User: How does a small helical protein grip a surface where greasy side chains lie among charged groups and exposed loop backbone? The target is a PorT family protein from Pedobacter, and the binder is a 65-residue minibinder with three helices.

Target sequence: MKKHFIAMVIALLPFCAVKSQINPTIKAGVTFPSISSSQSQDLQDGPGAVDYNMSTSFYVGGTVDFPLSKAFYLQTGAMVIGKGGQNEFYGNKSKIKTFYVEVPVNFLHQFPVGAHKILLGAGPYFAVAFDGSTKLTTSTGQEYNVDMRFGNDYKRADFGLNFVTGVEFAKHLTLNVGYGVGLMNIRVLASDYITDRNNVLSAGLGYRF

Starting binder: DIDEENEKIKKTVMKIYKKLKEKKMSKEDKKKAFKKAQELFLIAVKNRNAGLVLEILDLMGILQQ

Predicted complex (target, then binder):
């Protein structure tokens, strides 16, 4: 059910944008997500090395840019975006891979440079997780793949801030770089002691219809 | 049952975090807690509880400090 809902939402975006005479941009790229973890400063022996380091995933989705003025736009849309991270503790390796439907709301400023535009923007995002797993490799080399139960393991929701930049070539092709900073503690268990937040560096291409 | 077993694991994990917050664990207490965490890890993996698995790995890393 979740996969069919996500596929239907993504499939409808271009149709709705064409009907409204607002030209959508289809976007896809790579993500380099990580999870920043911090422990309570009150824990014995201080902060541990619990961060989940950068891993590799992807995003795909679409956005529409609504003109607010000649130089400013409001960008919104929907993305399927990979988040997560990886770490190693005492010879055990864990790799978290999660997927969210994310709705950004970015304020963009464009800077014309010859025949191209430089785009710079920021704004909040809201996201809901729909799939995820943890791959574990124990110190003895045994591998386990465990599905994530959102609501019990990590929270289903995520929100934060995006910082985005890009170049639009000849009004159709875009090169996009972004950084998402999660503001929500996504941990369910031990959330009073450990705070986990998603971070996502992204780079990708877009095509404006 | 699996849900009861997982709840016992959760309670044990939270008890260890509380002791760490209260700074009441000797080096020997940490070693004992680490061995207990290893036992709980295997049970959480068997029970396919991703949240407990991740939590126990984090805890093991903290206890190794």
């Amino acid at each position: 059910m979740k996969k069919h809902f996500i596929a239907m939402v993504i499939a409808l975006l271009p149709f709705c944008a064409v009907k409204s005479q607002i030209n959508p941009t289809i976007k896809a790229g790579v993500t380099f997500p990580s999870i920043s973890s911090s422990q309570s400063q009150d824990l014995q022996d201080g902060p541990g090395a619990v961060d989940y380091n950068m891993s590799t995933s992807f995003y795909v989705g679409g956005t529409v840019d609504f003109p607010l003025s000649k130089a400013f736009y409001l960008q919104t849309g929907a993305m399927v975006i990979g988040k997560g991270g990886q770490n190693e503790f005492y010879g055990n390796k864990s790799k978290i891979k999660t997927f969210y439907v994310e709705v950004p709301v970015n304020f963009l400023h464009q800077f014309p440079v010859g025949a191209h535009k430089i785009l710079l923007g920021a704004g909040p995002y809201f996201a809901v997780a729909f799939d995820g797993s943890t791959k574990l490799t124990t110190s003895t080399g045994q591998e386990y793949n465990v599905d994530m139960r959102f609501g019990n393991d990590y929270k289903r929701a995520d929100f934060g801030l995006n910082f985005v930049t890009g170049v639009e070539f000849a009004k159709h092709l875009t090169l996009n770089v972004g950084y998402g900073v999660g503001l929500m503690n996504i941990r369910v268990l031990a959330s009073d002691y450990i705070t986990d937040r998603n971070n996502v560096l992204s780079a990708g291409l877009g095509y404006r219809f | 049952d699996i849900d009861e077993e997982n709840e016992k694991i959760k309670k044990t994990v939270m008890k260890i975090y509380k002791k760490l917050k209260e700074k009441k664990m000797s080096k020997e207490d940490k070693k004992k807690a680490f061995k207990k965490a290893q036992e709980l890890f295997l049970i959480a993996v068997k029970n396919r509880n991703a949240g407990l698995v991740l939590e126990i790995l984090d805890l093991m890393g903290i206890l190794q400090q």

Reply: It has to cover nonpolar surface without stranding polar groups away from water. Every complex discussed here is a computed model, and every outcome is a prediction rather than a measurement. Each mutant is compared with the template, meaning the best design so far.

User: With Y17->I + V45->E, does the binder hold the target more firmly?

Reply: No, it is predicted to hold less firmly. In the template, Y17 on helix 1 rests against target A190, Y193 and I194, while V45 on helix 2 meets target L136 and Y144. Losing a ring at one nonpolar patch and adding charge at another could both hurt, but the mutant has no reliable placement to inspect.

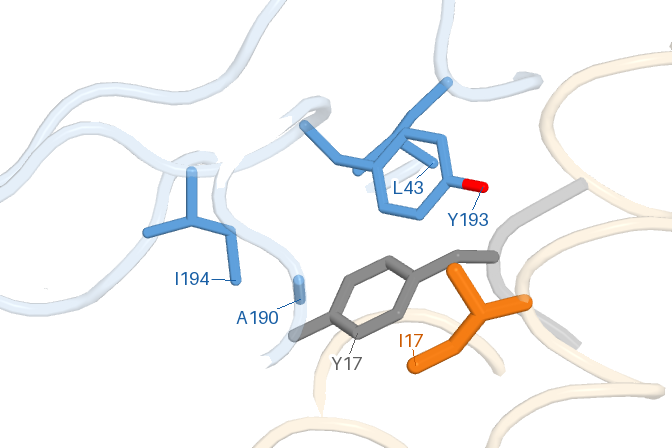
Y17->I is shown near target L43, A190, Y193 and I194, with the old side chain gray, the new one orange and target residues blue. Each close-up shows one of several predicted models, with close polar atoms joined by dashes; the description keeps to bonds found in a majority of the models.

User: Is A50->L + E55->F a favourable change for binding?

Reply: It is predicted to be neutral, so the template stays. On helix 3, A50 touches target V146 and M148, whereas leucine reaches T134, M148 and D153. F55 keeps the contact of E55 with target L189 and adds A190, but gives up a salt bridge to R187. Gains and losses may cancel.

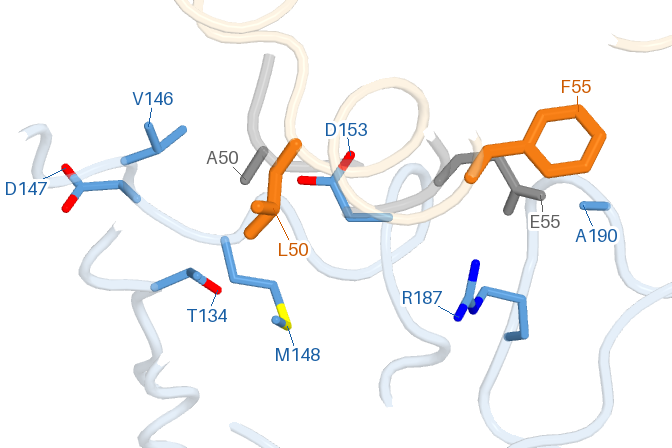
A50->L + E55->F is shown with target T134, V146, M148, D153, R187 and A190.

User: Does L54->S + G61->V bind more weakly than the template, or more strongly?

Reply: Probably neither, as the predictions are roughly equal. Binder position 54 trades packing against target I96 for a hydrogen bond to S94. G61 only grazes target F89, while valine leans on both V50 and F89, perhaps making up for the lost leucine.

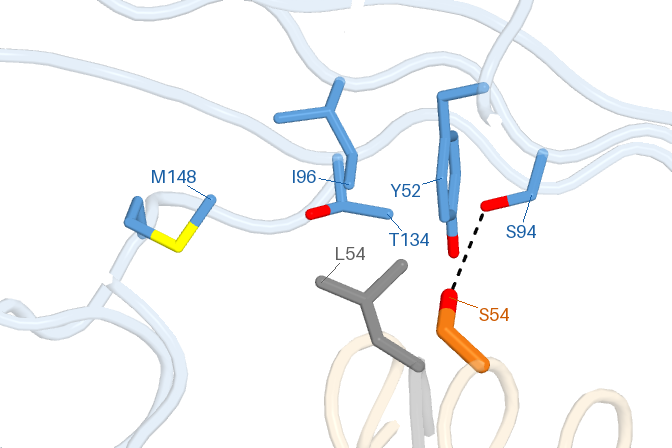
L54->S is shown among target Y52, S94, I96 and M148.

User: Does K30->Y + L57->M improve recognition of the target?

Reply: No, predicted recognition is essentially unaffected. K30 on helix 2 scarcely reaches target Q44 and D45, while tyrosine hydrogen-bonds to Q44 and the D45 backbone. Binder position 57 shifts from target N92 to S94. The new hydrogen bonds may simply replace ones made with water.

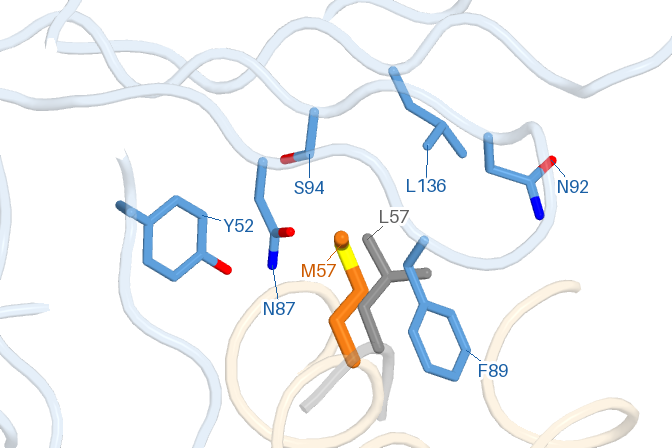
L57->M is shown beside target F89, N92, S94 and L136.

User: Does V45->Q + A50->K give a firmer hold?

Reply: No, the computed hold is looser. Binder V45 and A50 normally cover target L136, Y144, V146 and M148. An amide and a charged amine plausibly suit that greasy stretch poorly, although the mutant's position is too uncertain to assign new contacts.

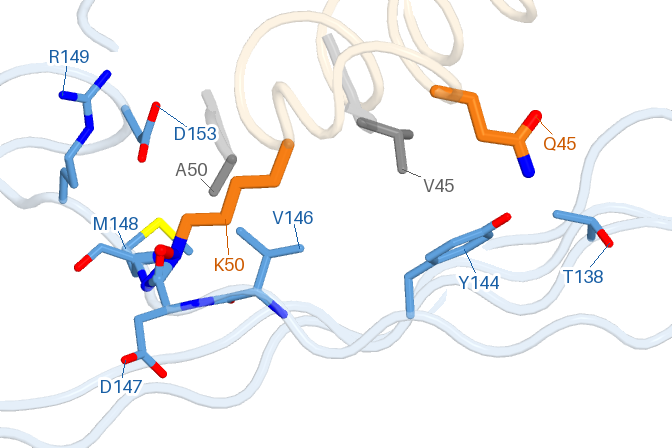
V45->Q + A50->K is shown with target Y144, V146, M148 and D153.

User: Is K19->F + Q65->R favourable?

Reply: It is neither favourable nor harmful in the prediction. Binder position 19 hardly meets target Q44 with either side chain. At the binder's tail, Q65 lies against target P47, while arginine hydrogen-bonds to that residue's backbone and touches G48. Both positions seem peripheral.

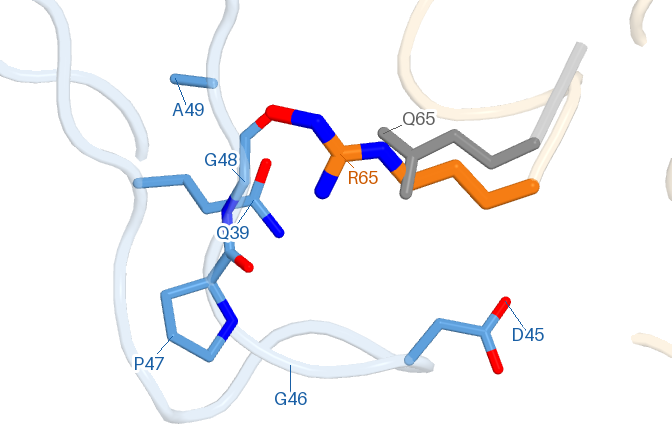
Q65->R is shown by target G46, P47, G48 and A49.

User: Is L20->Q + K21->L a weaker or a stronger binder?

Reply: Weaker, most likely, according to the model. In helix 1, L20 shares a backbone hydrogen bond with target Q44, and K21 lies along target D42 and Y193. The replacements may disturb how this helix end sits, but no trustworthy arrangement emerges to confirm that.

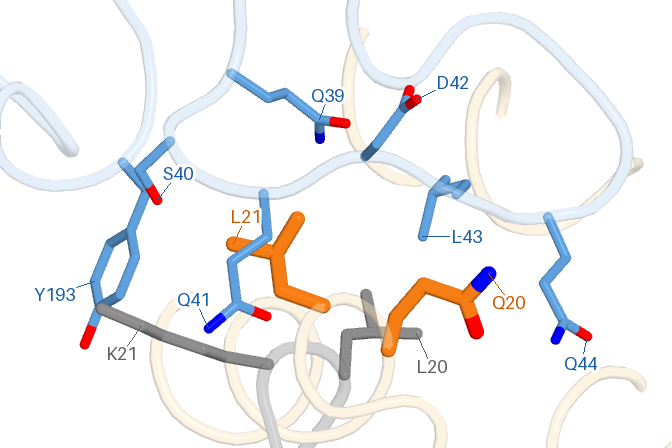
L20->Q + K21->L is shown with target D42, L43, Q44 and Y193.

User: Does recognition improve with R48->Y + D58->Y?

Reply: No, it is predicted to stay about level. Binder position 48 swaps a hydrogen bond to the target N145 backbone for contact with V146. Binder D58 pairs with target R187 but sits near the like charge of D196. Tyrosine removes both attraction and repulsion, hydrogen-bonding to target S37 and touching V50, R187 and I194, in what may be an even trade.

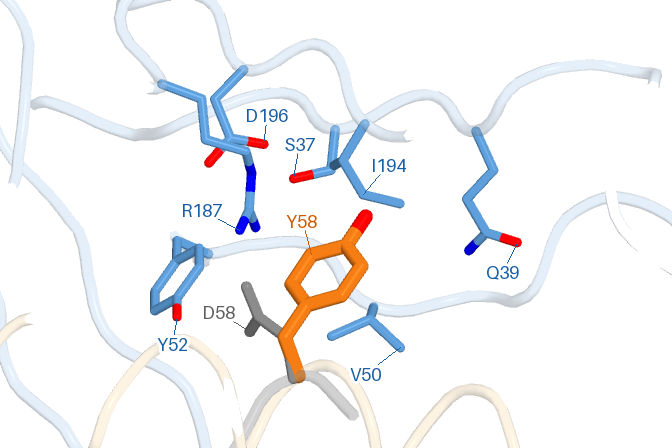
D58->Y is shown among target S37, V50, R187, I194 and D196.

User: With F41->Y + A50->L, does the binder hold on more firmly?

Reply: Yes, far more firmly by prediction, and this mutant becomes the template. Position 41 on helix 2 moves from target L136 to the polar N92, a reasonable neighbour for tyrosine. L50 spans target T134, M148 and D153, where alanine meets V146 and M148. Fuller packing may help, but A50->L is neutral alongside E55->F, so leucine cannot take sole credit.

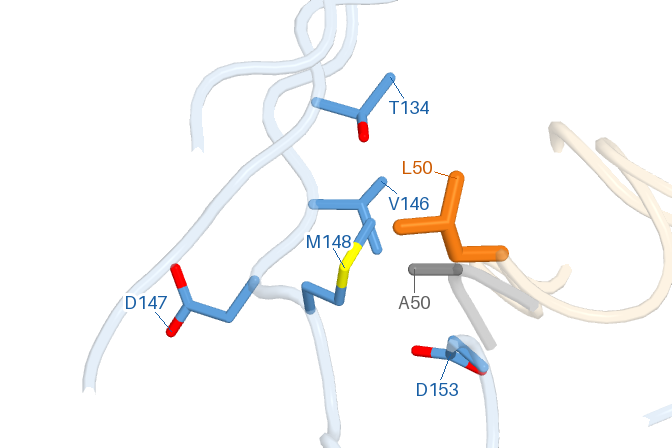
A50->L is shown against target T134, V146, M148 and D153.

User: Is L50->I + D58->Y a favourable change?

Reply: No, it is predicted to be unfavourable. I50 keeps target T134 and gains V146, but loses M148 and D153. Y58 lies against target S37, V50 and I194, without the aspartate's salt bridge to R187 or its hydrogen bond, present in this template, to the V50 backbone. Either loss could be responsible.

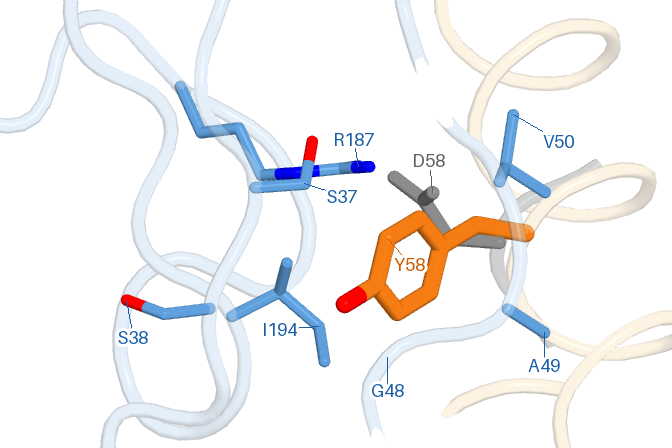
D58->Y is shown near target S37, A49, V50, R187 and I194.

User: Does I62->H alone weaken or strengthen binding?

Reply: It is expected to weaken it. I62, late in helix 3, touches target Q39 and G48. Histidine meets target L43, P47 and G48 and hydrogen-bonds to the G48 backbone, yet binder K10 and M14 lose contacts with target L189, A190 and Y193. Accommodating the ring may pull helix 1 out of place.

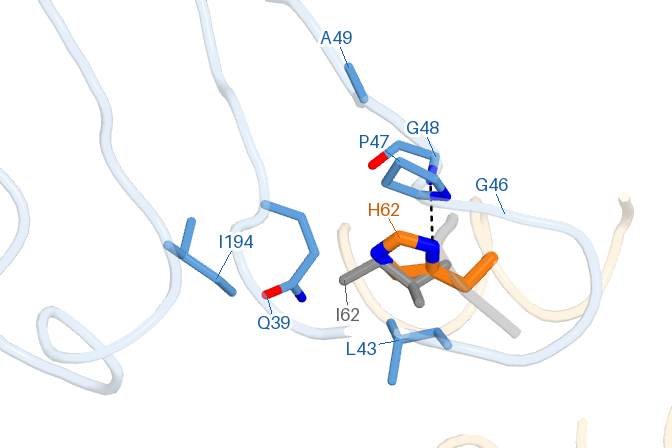
I62->H is shown with target Q39, L43, P47 and G48.

User: Does V45->I + L50->A confer better recognition?

Reply: No, predicted recognition worsens sharply. I45 retains target L136 and Y144 but loses T138. A50 reaches only target V146, leaving the leucine's partners T134, M148 and D153. This supports a role for leucine at binder position 50, though the accompanying replacement may share the blame.

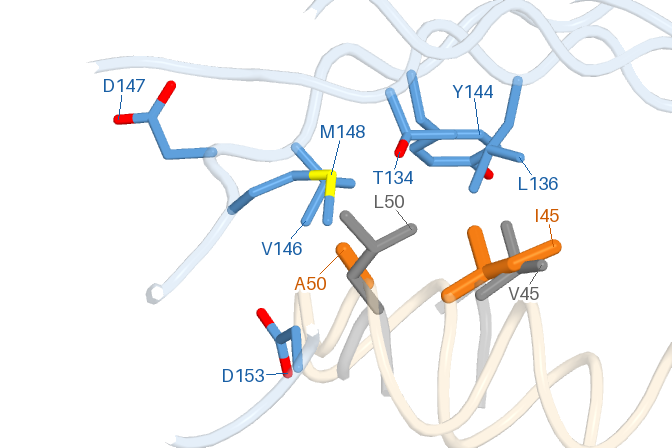
V45->I + L50->A is shown with target T134, L136, Y144, V146 and M148.

User: Is the grip firmer with K21->H + G61->L?

Reply: No, the modelled grip is much looser. H21 keeps the lysine's partners, target D42 and Y193. Binder G61 skims the target loop around P47 and G48, while leucine presses on A49, V50 and F89, and binder D58 loses target I194. Leucine may be too bulky here, although the smaller valine is tolerated in another pairing and histidine's effect is not separated.

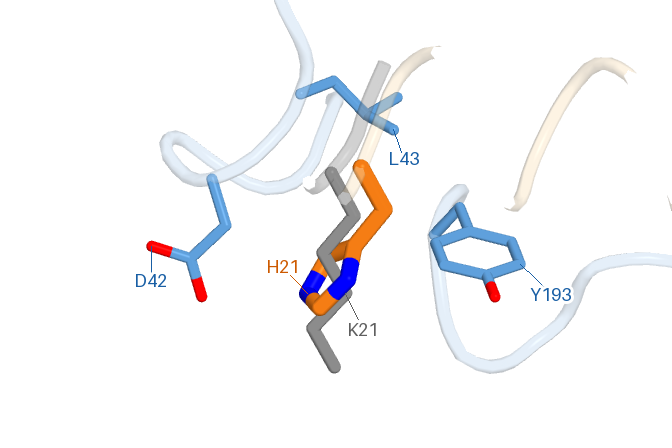
K21->H is shown beside target D42, L43 and Y193.

User: Does L54->F + Q64->A count as favourable?

Reply: Yes, it is predicted to be highly favourable, and it becomes the template. L54 touches only target Y154, whereas phenylalanine spans I96, M148, D153 and Y154, suggesting that the ring fills a largely nonpolar hollow. A64 lies against target P47 and Y90, giving up the glutamine's F89 contact and hydrogen bond to Y90. Binder G61 also gains a backbone hydrogen bond with target G48. The ring is an appealing explanation, but the gain belongs to the pair.

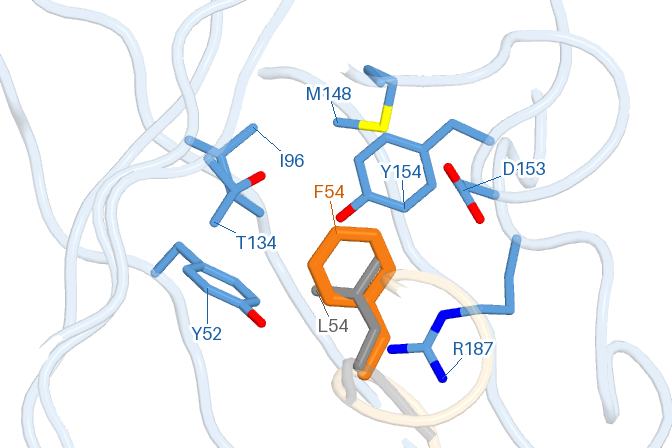
L54->F is shown among target I96, M148, D153 and Y154.

User: Does Y17->F + L50->H come out weaker or stronger?

Reply: Much weaker, the prediction says. Binder Y17, next to target L43, A190, Y193 and I194, loses its hydroxyl. Binder L50, nestled among target T134, V146, M148 and D153, becomes a more polar, rigid ring. That could be a poor fit, but the mutant's bound geometry is unresolved.

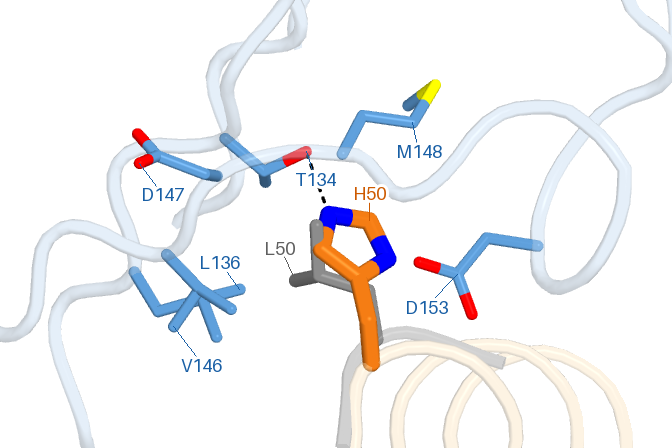
L50->H is shown with target T134, V146, M148 and D153.

User: Is the target better recognized with F34->L + F54->V?

Reply: No, computed recognition is far worse. Binder position 34 touches target Y90 either way. V54 keeps only target Y154, losing I96, M148 and D153, so a half-empty hollow seems the likelier cause.

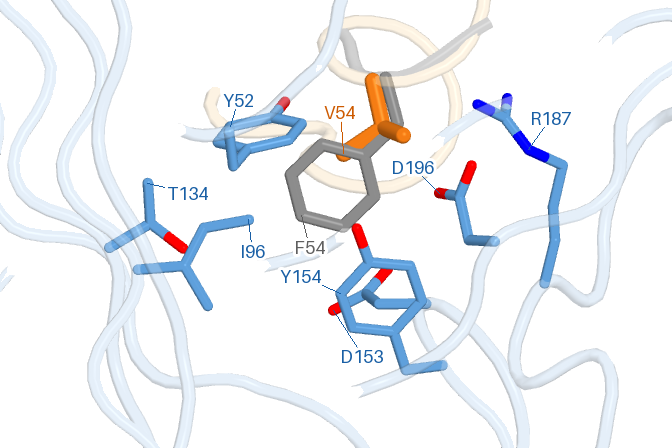
F54->V is shown near target I96, D153, Y154 and R187.

User: Does L50->V + D58->P tighten the hold?

Reply: No, it is predicted to loosen it greatly. The shorter valine keeps target V146 and D153 but loses T134 and M148. P58 still touches target A49 and I194, without the aspartate's bonds to R187 and the V50 backbone. Proline also lacks a backbone amide hydrogen and may distort helix 3.

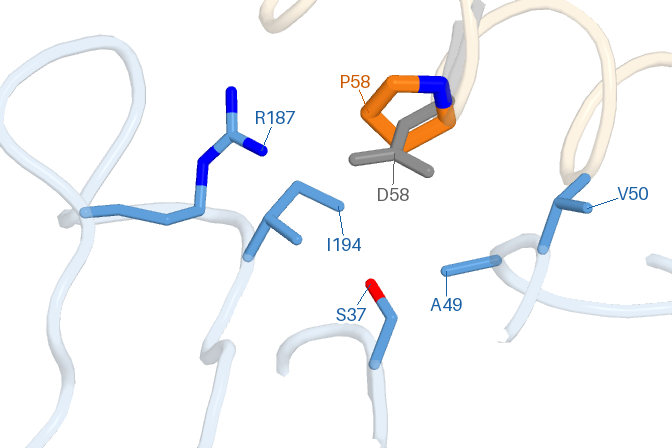
D58->P is shown with target A49, V50, R187 and I194.

User: Is E55->A favourable for binding?

Reply: Yes, it is predicted to be favourable, and it is carried forward. E55 touches target L189 and A190 and forms a salt bridge with R187, while alanine keeps just L189. However, the backbone of binder F54 now hydrogen-bonds to target R187, and binder M14 regains target Y193. A small, helix-favouring residue may let the surfaces settle together, outweighing the lost ion pair.

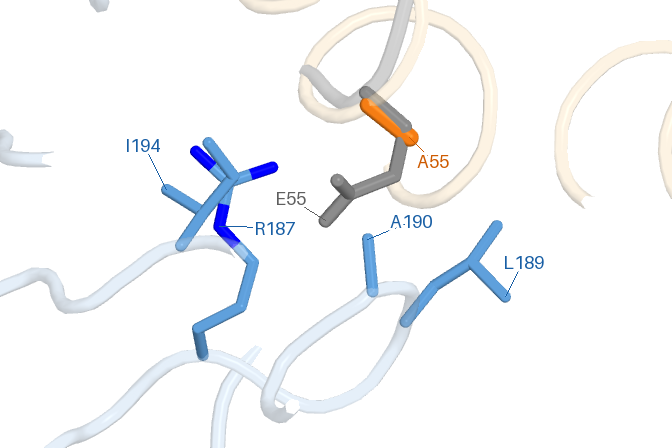
E55->A is shown beside target R187, L189, A190 and I194.

User: Which design ranks highest overall?

Reply: The one carrying F41->Y + A50->L + L54->F + E55->A + Q64->A. It is predicted to bind far better than the start, and its interface is modelled with confidence.

Its sequence: DIDEENEKIKKTVMKIYKKLKEKKMSKEDKKKAFKKAQELYLIAVKNRNLGLVFAILDLMGILAQ

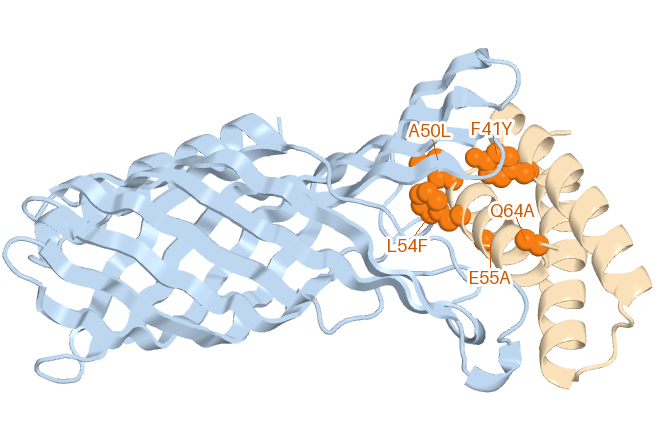
The whole final complex is shown with the target pale blue, the binder pale orange and side chains that differ from the start as orange spheres.

User: What does this target want from a binder?

Reply: The predictions favour a nonpolar face on helix 3, with leucine at 50 over target T134, V146 and M148, phenylalanine at 54 against target I96, M148 and Y154, and a small alanine at 55 beside target L189. Of the retained replacements, only E55->A is assessed alone. Binder D58 supplies bonds to target R187 and the V50 backbone, while binder G61 and I62 fit closely against the target loop at G48.

On the flanks, binder M14, Y17 and K21 gather around target Y193. Binder F34 and Y41 bring rings to target Y90 and N92, and binder V45 covers target L136 and Y144.

The predictions argue against histidine at binder position 62 and, from paired replacements, against polar residues at 45 and 50, smaller or beta-branched substitutes for L50, valine at 54, proline at 58 and leucine at 61. Extra hydrogen bonds at the rim bring little predicted benefit, so close fit in the centre appears to matter more.